Q: The target is a YecA family protein from Pseudomonadota: MDLSKPLSDDEFDELDQFLISDATPEECMDISMLDGFLTALVVGPNMLMPSHWLPAIYGETEADPMAWESAEQAQHILGLILRHMNDIAWRLRESPDDYEPVTYEHEHEEKAVTIIDEWCVGFMKGVQIDAKAWAPLFESDDEKAFLLPIILYGTEGGWKELDSKPELADKHEQFAESLAGCVLEIQEYWLPQRKTAMTLRREEPKIGRNEQCPCGSGKKFKKCCGDLTKLH

The starting binder is a nanobody, numbered sequentially along its chain: DVQLVESGGGLVQAGGSLRLSCAASGFIPFIRVLYWGRQAPGKGREWVSFITSVRGRTAYASSVKGRFTISRDNAKNTLYLQMNNLKPEDTALYYCAKPNRKGSDQPDSWGQGTQVTVSS

Co-folded model of the target and the binder:
Amino acid sequence: MDLSKPLSDDEFDELDQFLISDATPEECMDISMLDGFLTALVVGPNMLMPSHWLPAIYGETEADPMAWESAEQAQHILGLILRHMNDIAWRLRESPDDYEPVTYEHEHEEKAVTIIDEWCVGFMKGVQIDAKAWAPLFESDDEKAFLLPIILYGTEGGWKELDSKPELADKHEQFAESLAGCVLEIQEYWLPQRKTAMTLRREEPKIGRNEQCPCGSGKKFKKCCGDLTKLH
Amino acid sequence: DVQLVESGGGLVQAGGSLRLSCAASGFIPFIRVLYWGRQAPGKGREWVSFITSVRGRTAYASSVKGRFTISRDNAKNTLYLQMNNLKPEDTALYYCAKPNRKGSDQPDSWGQGTQVTVSS
């Protein structure tokens, strides 16, 4: 499987439709929330295994489980998610000027209204996977400004601020326009830590590293399929 | 495929009320963001209101704020627009829609609309 290949428009639409289908729990992320979530995982302080974050995407409960048609469907959907995640990482590294969050907008010609709420919630859910490691950025006097639109639109506290302060509502389009730049600054903030971790993984013997990305090899995929089996 | 069907339009006197409904096919309970738009005769389409599922965040165009209320009933797969204190300038074809992702070549998904006519 070529996990470096970006999704086509048809494959993007397939994933979008699947996420909002009868097969998924009510709390399953939509495509915009998924993009925000994966972006946080890509730019964050640590590289995390899919087994740590994949369940958060689907939002399964005992009362509301995934309704997979087959193991093959589950593997296919995981492949689409991983390819999209890899594409986010590639664009941020190789073509940052073209990077855009997957958000919604309505079709009015003269005044587009960008809807970023789902994306920002998704990003914050990604932060929550590894919250302790993120703490330095949230506690930084200078750099926490990179989180401002994400916090305002992605947290209950931020929603209360937006509701109570009309001057923030007046800045909505400014916040929406800044979102891509915020992501790039957050990436820069964590990049030294991620480069150190990447270097150590390459230089160490591959002890247990077969469990990283489930799409790396047939053996690694089998261990990722073991994690996916928990979803059935 | 997602299909949106609007209903509840009609003729009403100024100062009156109407409740619009947007019924969704069996897949729509999971759509996170929905909105109402309208198109008055001889004018372009105008955004009216949207609602998100994450926190139920609603927003309104300034021309309808305080008079219109968007809501959704996930159990009935239905989006509503309660319109109070209607004015002749509210006369339009009203439609509900699912926004497409930003950067898509495809238009938003919307229904055929329901006509609202407000007499003076």

A: All structures and binding effects here are computed predictions rather than laboratory measurements.

Q: Imagine a mutant that differs from the starting binder only by F27->Y. How does its affinity compare?

A: Its predicted affinity is roughly unchanged. In CDR1, F27 rests against the target's D22. Tyrosine lies against target Q17 and I20 instead and hydrogen bonds to Q17. This looks like an even trade, and the starting binder remains the best design so far.

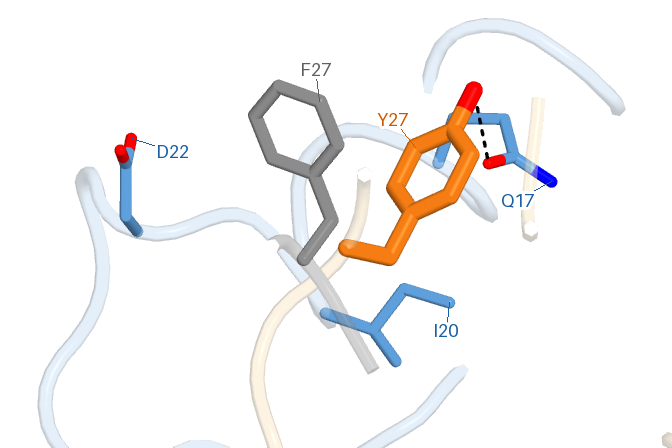
F27->Y beside target Q17, I20 and D22, with the old side chain in gray, the new one in orange and target residues in blue. Here and below, any dashes link polar atoms that lie close in one sampled model; the text goes by what most predictions agree on, which may be fewer bonds.

Q: Tell me plainly whether P99->D helps or harms binding.

A: It harms predicted binding severely. P99 in CDR3 sits against the target's Y104, and with aspartate the binder has no reliable placement. Proline offers a nonpolar ring and a constrained backbone, and a more flexible, charged residue probably sacrifices both. P99 stays.

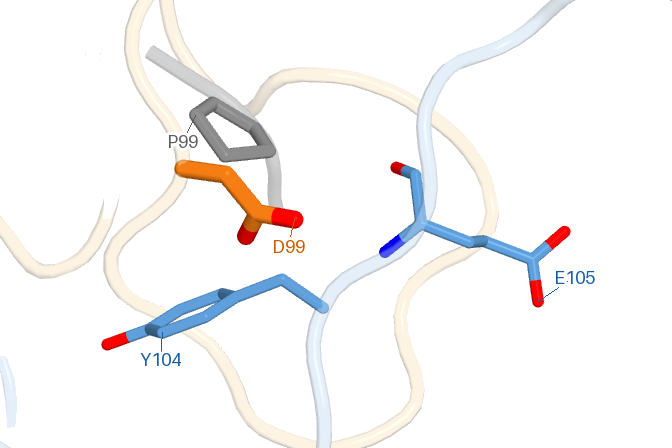
P99->D laid onto the earlier design's pose, near target Y104 and E105.

Q: So if I introduce R101->E, does binding go down?

A: Yes, predicted binding drops steeply. R101 in CDR3 touches the target's F12 and V102 and forms a salt bridge with its D13. The mutant has no trustworthy bound structure, plausibly because glutamate replaces that attraction with repulsion. Arginine is kept.

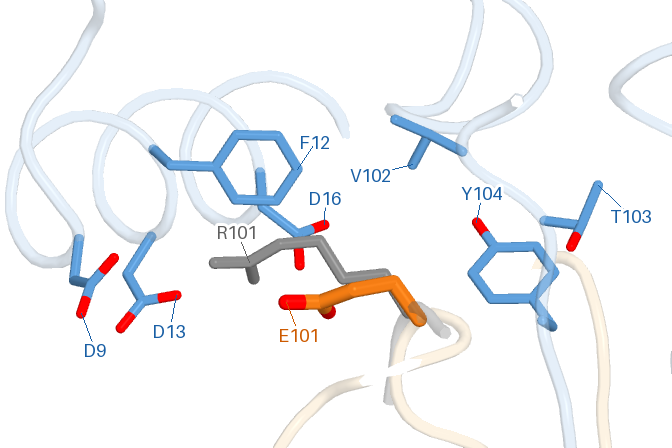
R101->E among target D9, F12, D13, D16 and V102.

Q: Does the N100->K mutant outperform the best design so far?

A: No, they are predicted to perform alike. N100 in CDR3 only grazes the target, whereas lysine meets target E105 with a salt bridge and a hydrogen bond between backbones. Other contacts come and go: binder S53 gains a bond to target E118, for example, while binder R32 loses touch with target D30 and E118. The gains and losses may cancel, and N100 stays.

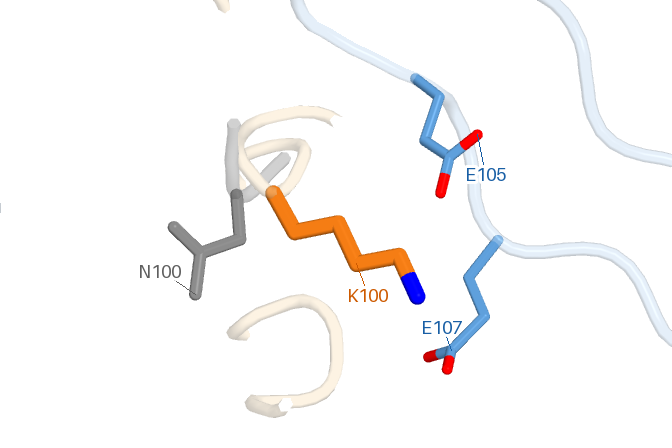
N100->K beside target E105 and E107.

Q: Suppose the only change is K102->W. How does affinity compare?

A: Predicted affinity is probably lower, so lysine stays. K102 in CDR3 pairs its backbone with that of target T103 and leans on target E105. The bulky indole may disturb this pairing, but the mutant's placement is too uncertain to tell.

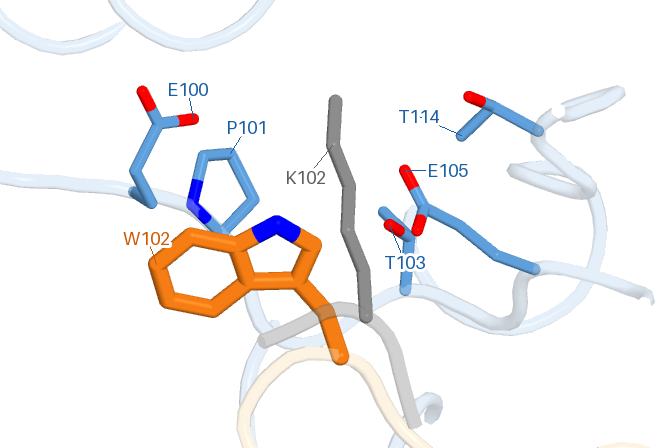
K102->W near target T103, E105 and T114.

Q: Do V33->K and P99->V together help or harm?

A: They do great harm to predicted binding, and neither is kept. V33 in CDR1 nestles against target Y104, I115 and E118, and binder P99 shares Y104. No dependable binding arrangement emerges for the mutant. A charge in this partly nonpolar patch could be responsible, as could losing proline's shape.

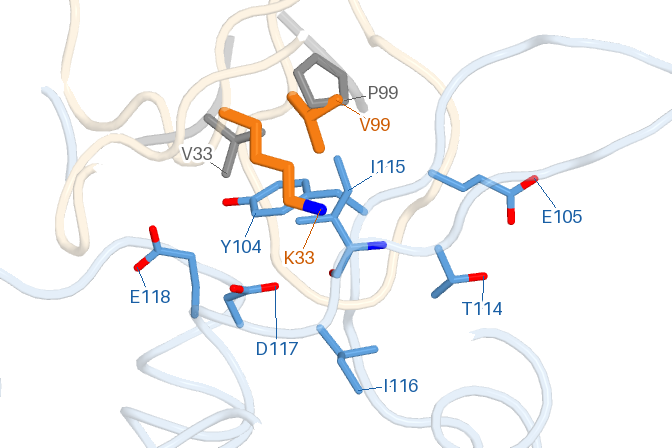
V33->K and P99->V laid onto the earlier design's pose, near target Y104, I115 and E118.

Q: If I introduce F30->K, does binding go down?

A: No, predicted binding goes up. F30 in CDR1 simply rests on target E26. Lysine keeps that contact, reaches target I20, and hydrogen bonds to the target's T24 and the backbone of S21 and T24. A flexible hydrogen bond donor seems to suit this acidic loop better than an aromatic ring. Although binder R45 loses its salt bridge with target E107, this becomes the best design so far.

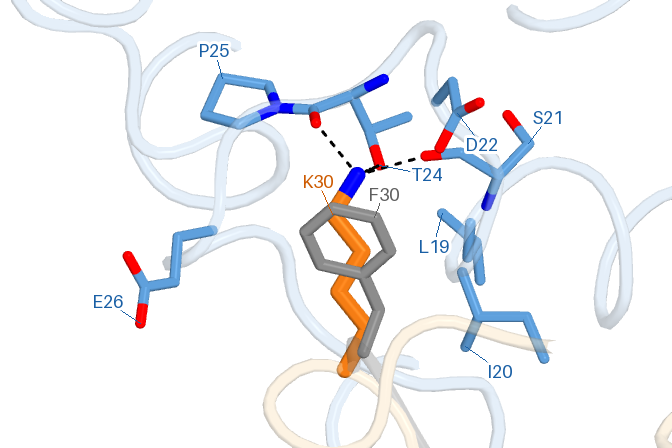
F30->K beside target I20, S21, T24 and E26.

Q: Does Y35->F outperform that design?

A: No, the two are expected to bind alike. Either ring at this CDR1 position lies against target H106, suggesting that the hydroxyl adds little. Y35 stays.

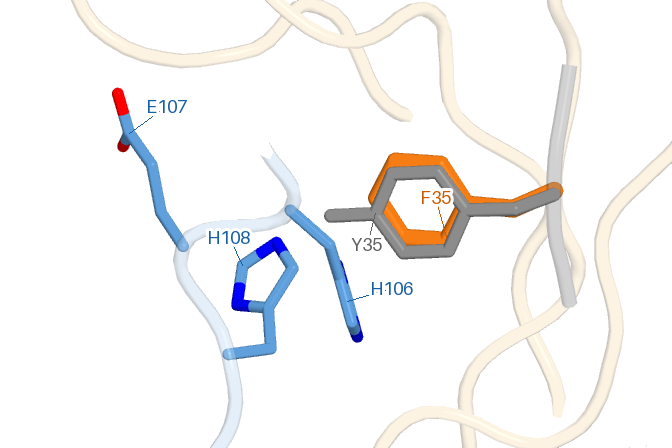
Y35->F beside target H106, E107 and H108.

Q: Picture a mutant with both R32->Y and R55->E. How does its affinity compare?

A: Its computed affinity is comparable, and neither change is carried forward. R32 in CDR1 hydrogen bonds to the backbone of target C28 and touches target D30 and E118, while tyrosine settles against target I20 instead. In CDR2, glutamate gives up most of R55's contact with target W159. Binder S53 gains a hydrogen bond to target E118, but the contacts don't fully explain why the losses cost so little.

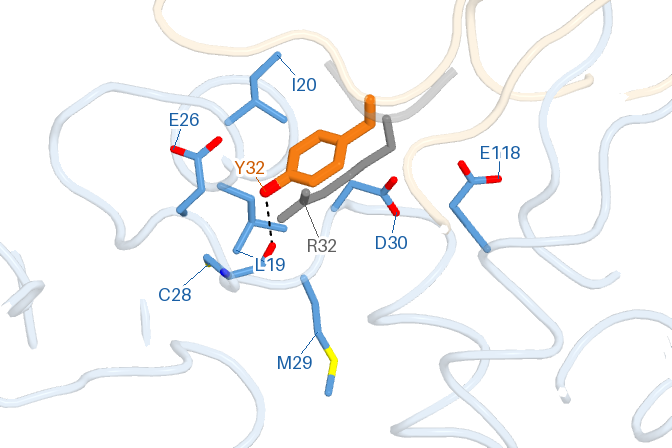
R32->Y among target I20, C28, D30 and E118.

Q: Plainly, does K30->L help or harm?

A: It harms predicted binding. Leucine cannot donate lysine's side chain hydrogen bonds to target S21 and T24, and it finds no lasting contact of its own. As with phenylalanine, nonpolar bulk appears a poor match for this loop. K30 stays.

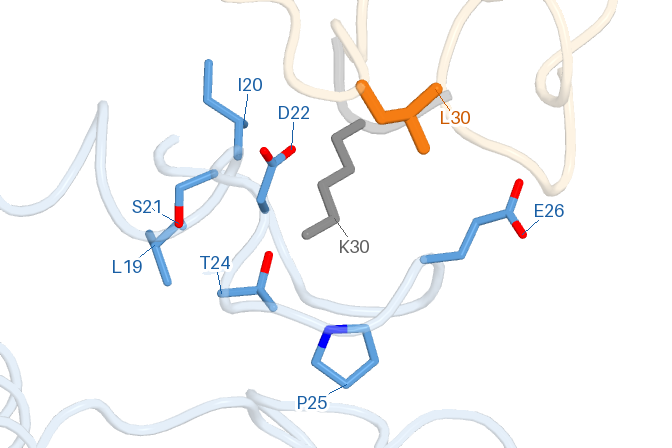
K30->L beside target I20, S21, T24 and E26.

Q: If I combine V33->F and Y35->F, does binding drop?

A: No, it holds steady in the predictions. At binder position 33, the larger ring exchanges valine's contacts with target Y104 and I115 for I20 and D30, while binder F35 still meets target H106. Position 33 seems able to accommodate another hydrophobic shape without benefiting from it. Neither change is kept.

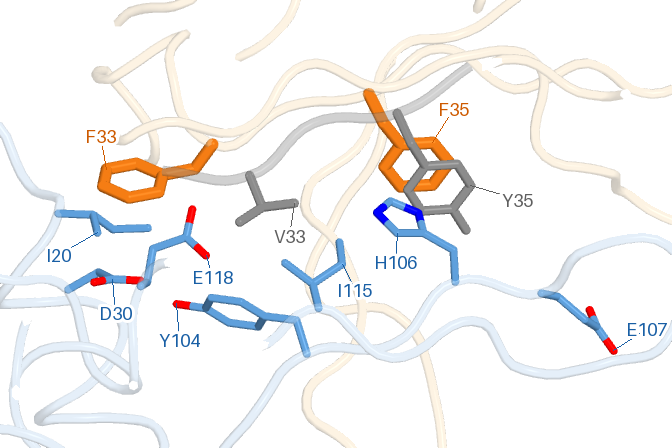
V33->F and Y35->F among target I20, D30, Y104, H106 and I115.

Q: Does a mutant with R55->S and D105->S outperform the best design so far?

A: Yes, it is predicted to bind better, and both changes are carried forward. S55 retains arginine's contact with target W159 and adds a hydrogen bond to target D117. In CDR3, D105 holds a negative charge near the target's D9, whereas neutral serine only brushes that residue. The new bond and the relief of repulsion may both contribute, but their shares cannot be separated.

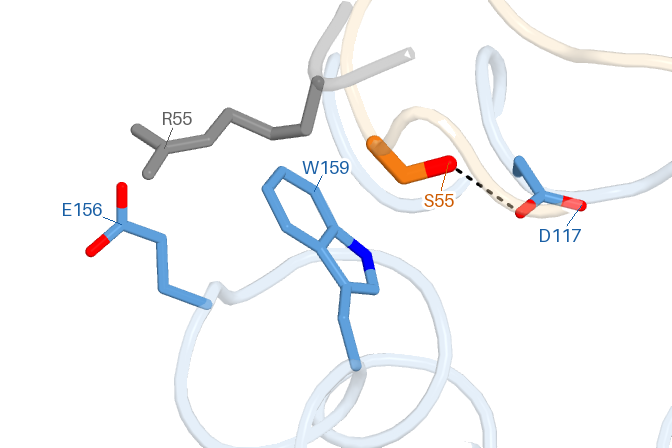
R55->S near target D117, E156 and W159.

Q: Imagine adding N100->M and R101->N to that design. What happens to affinity?

A: Modelled affinity is lower, so both changes are set aside. Binder M100 gains a backbone hydrogen bond with target E105. Binder N101 still touches target F12 and V102, adds I31 and Y104, and hydrogen bonds to D16, but arginine's salt bridges with target D9 and D13 disappear. Losing the charge is a plausible cause, consistent with R101->E, though methionine may also play a part.

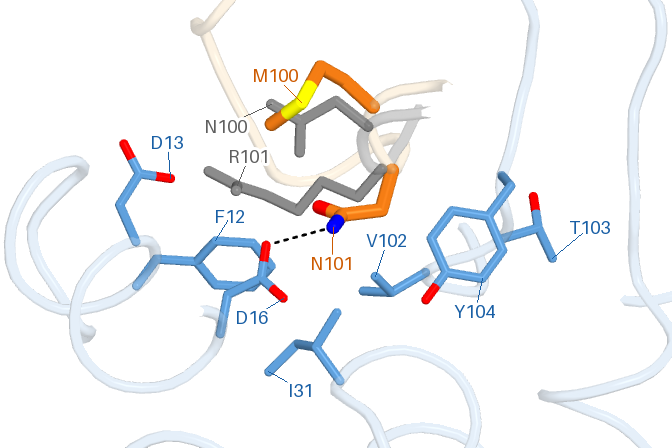
N100->M and R101->N among target F12, D13, D16, I31 and V102.

Q: Tell me whether S55->R with D108->S helps or harms.

A: The pair harms predicted binding and is not kept. Binder R55 trades serine's hydrogen bond to target D117 for a salt bridge with target E156. In CDR3, S108 removes a negative charge near target E107 and still hydrogen bonds to it, but aspartate's bonds involving the backbone are lost. Binder R101 also loses its salt bridge with target D9. Any of these losses could matter.

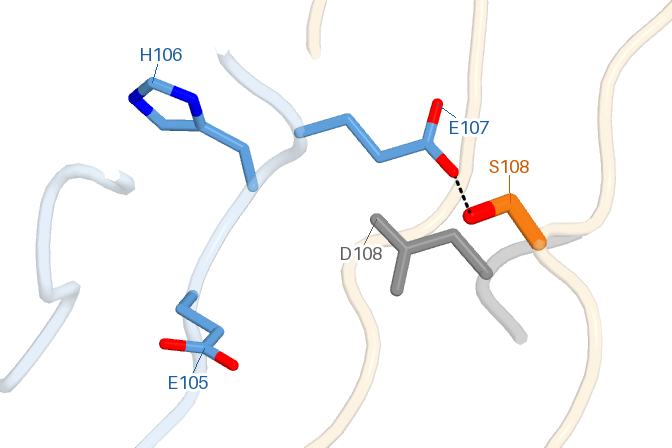
D108->S beside target E105, H106 and E107.

Q: So with F27->N and K102->V, does binding go down?

A: No, it is expected to hold steady, and the best design so far stays as it is. Binder F27 only skims the target here, while asparagine hydrogen bonds to the backbone of target I20. Binder V102 preserves the backbone bond with target T103 and lies along T103, Y104 and E105. That suggests the backbone pairing matters more than lysine's charge.

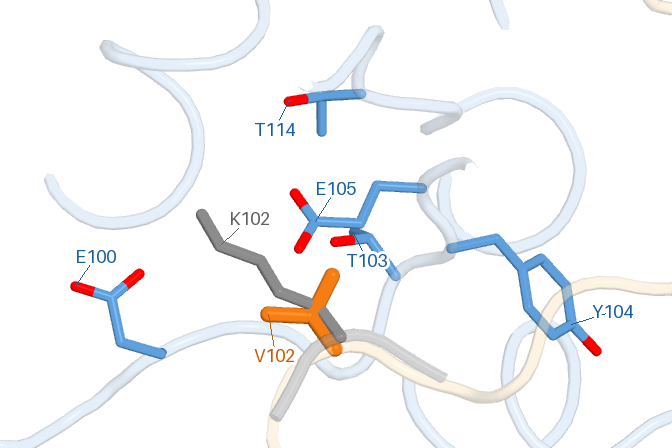
K102->V beside target T103, Y104 and E105.

Q: Does the mutant with P29->S and S53->G bind better than the best design so far?

A: Yes, it outperforms that design in the predictions and replaces it. In CDR1, S29 keeps proline's contact with target E26 and adds a hydrogen bond to it. In CDR2, S53 hardly reaches target E118, whereas glycine bonds to it through the backbone, perhaps because it can approach more closely. Elsewhere, binder R32 gains contact with target M33 and framework W47 bonds to target H106, while binder S55 loses its bond to target D117. Neither change can be credited alone.

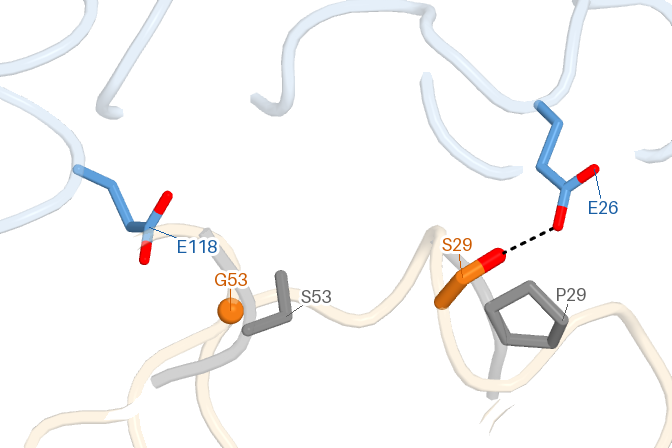
P29->S and S53->G with target E26 and E118.

Q: Consider a version differing only by R32->W. How does its affinity compare?

A: Its predicted affinity is lower, so R32 stays. Tryptophan keeps contact with target D30, M33 and E118 and the hydrogen bond to the C28 backbone, but loses the bond to the E27 backbone. Binder W47 also loses its bond to target H106. Those bonds may explain the drop, though arginine is not clearly essential, since tyrosine is tolerated alongside R55->E in an earlier design.

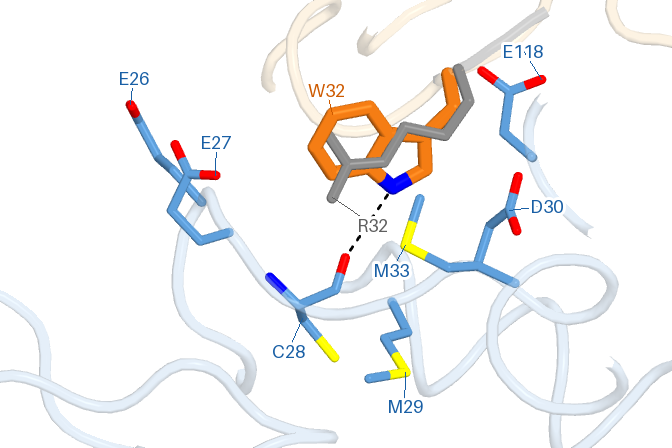
R32->W among target E27, C28, D30, M33 and E118.

Q: Which design is best overall?

A: The one carrying P29->S, F30->K, S53->G, R55->S and D105->S. It is predicted to bind far better than the starting binder, and its interface is modelled with confidence.

Its sequence is: DVQLVESGGGLVQAGGSLRLSCAASGFISKIRVLYWGRQAPGKGREWVSFITGVSGRTAYASSVKGRFTISRDNAKNTLYLQMNNLKPEDTALYYCAKPNRKGSSQPDSWGQGTQVTVSS

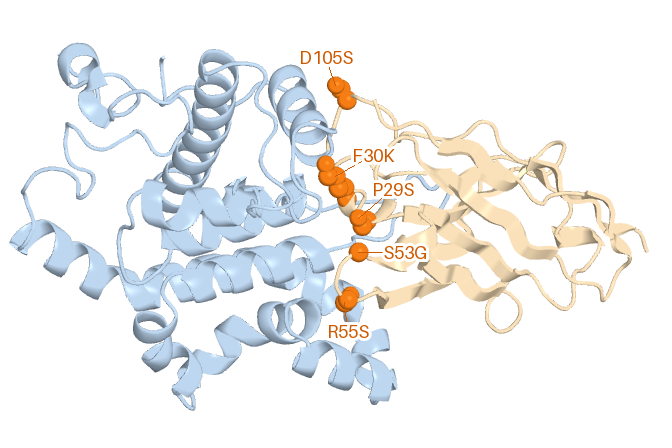
The whole final complex, with the target in pale blue, the binder in pale orange and side chains that differ from the start as orange spheres.

Q: What does this target want from a binder?

A: The predictions favor positive charges and hydrogen bond donors at particular places on its acidic surface. The clearest are binder R101, pairing with target D9 and D13, and binder K30, bonding to target S21 and T24. Binder R32 suits the backbone of target E27 and C28. Binder K98 and R57 form salt bridges with target D16 and D117 respectively, though no mutant tests them. Extra positive charge is no automatic gain, as N100->K shows.

They also favor nonpolar contact, with binder P99 on target Y104, a hydrophobic residue at binder position 33, and an aromatic ring at 35 against target H106. Small neutral residues do well in the binder as pairs, S29 with G53 and S55 with S105, while position 27 is permissive.

The changes to avoid, by these predictions, are acids at binder positions 99 and 101, nonpolar side chains at 30, tryptophan at 32 and probably at 102, and the combination of lysine at 33 with valine at 99.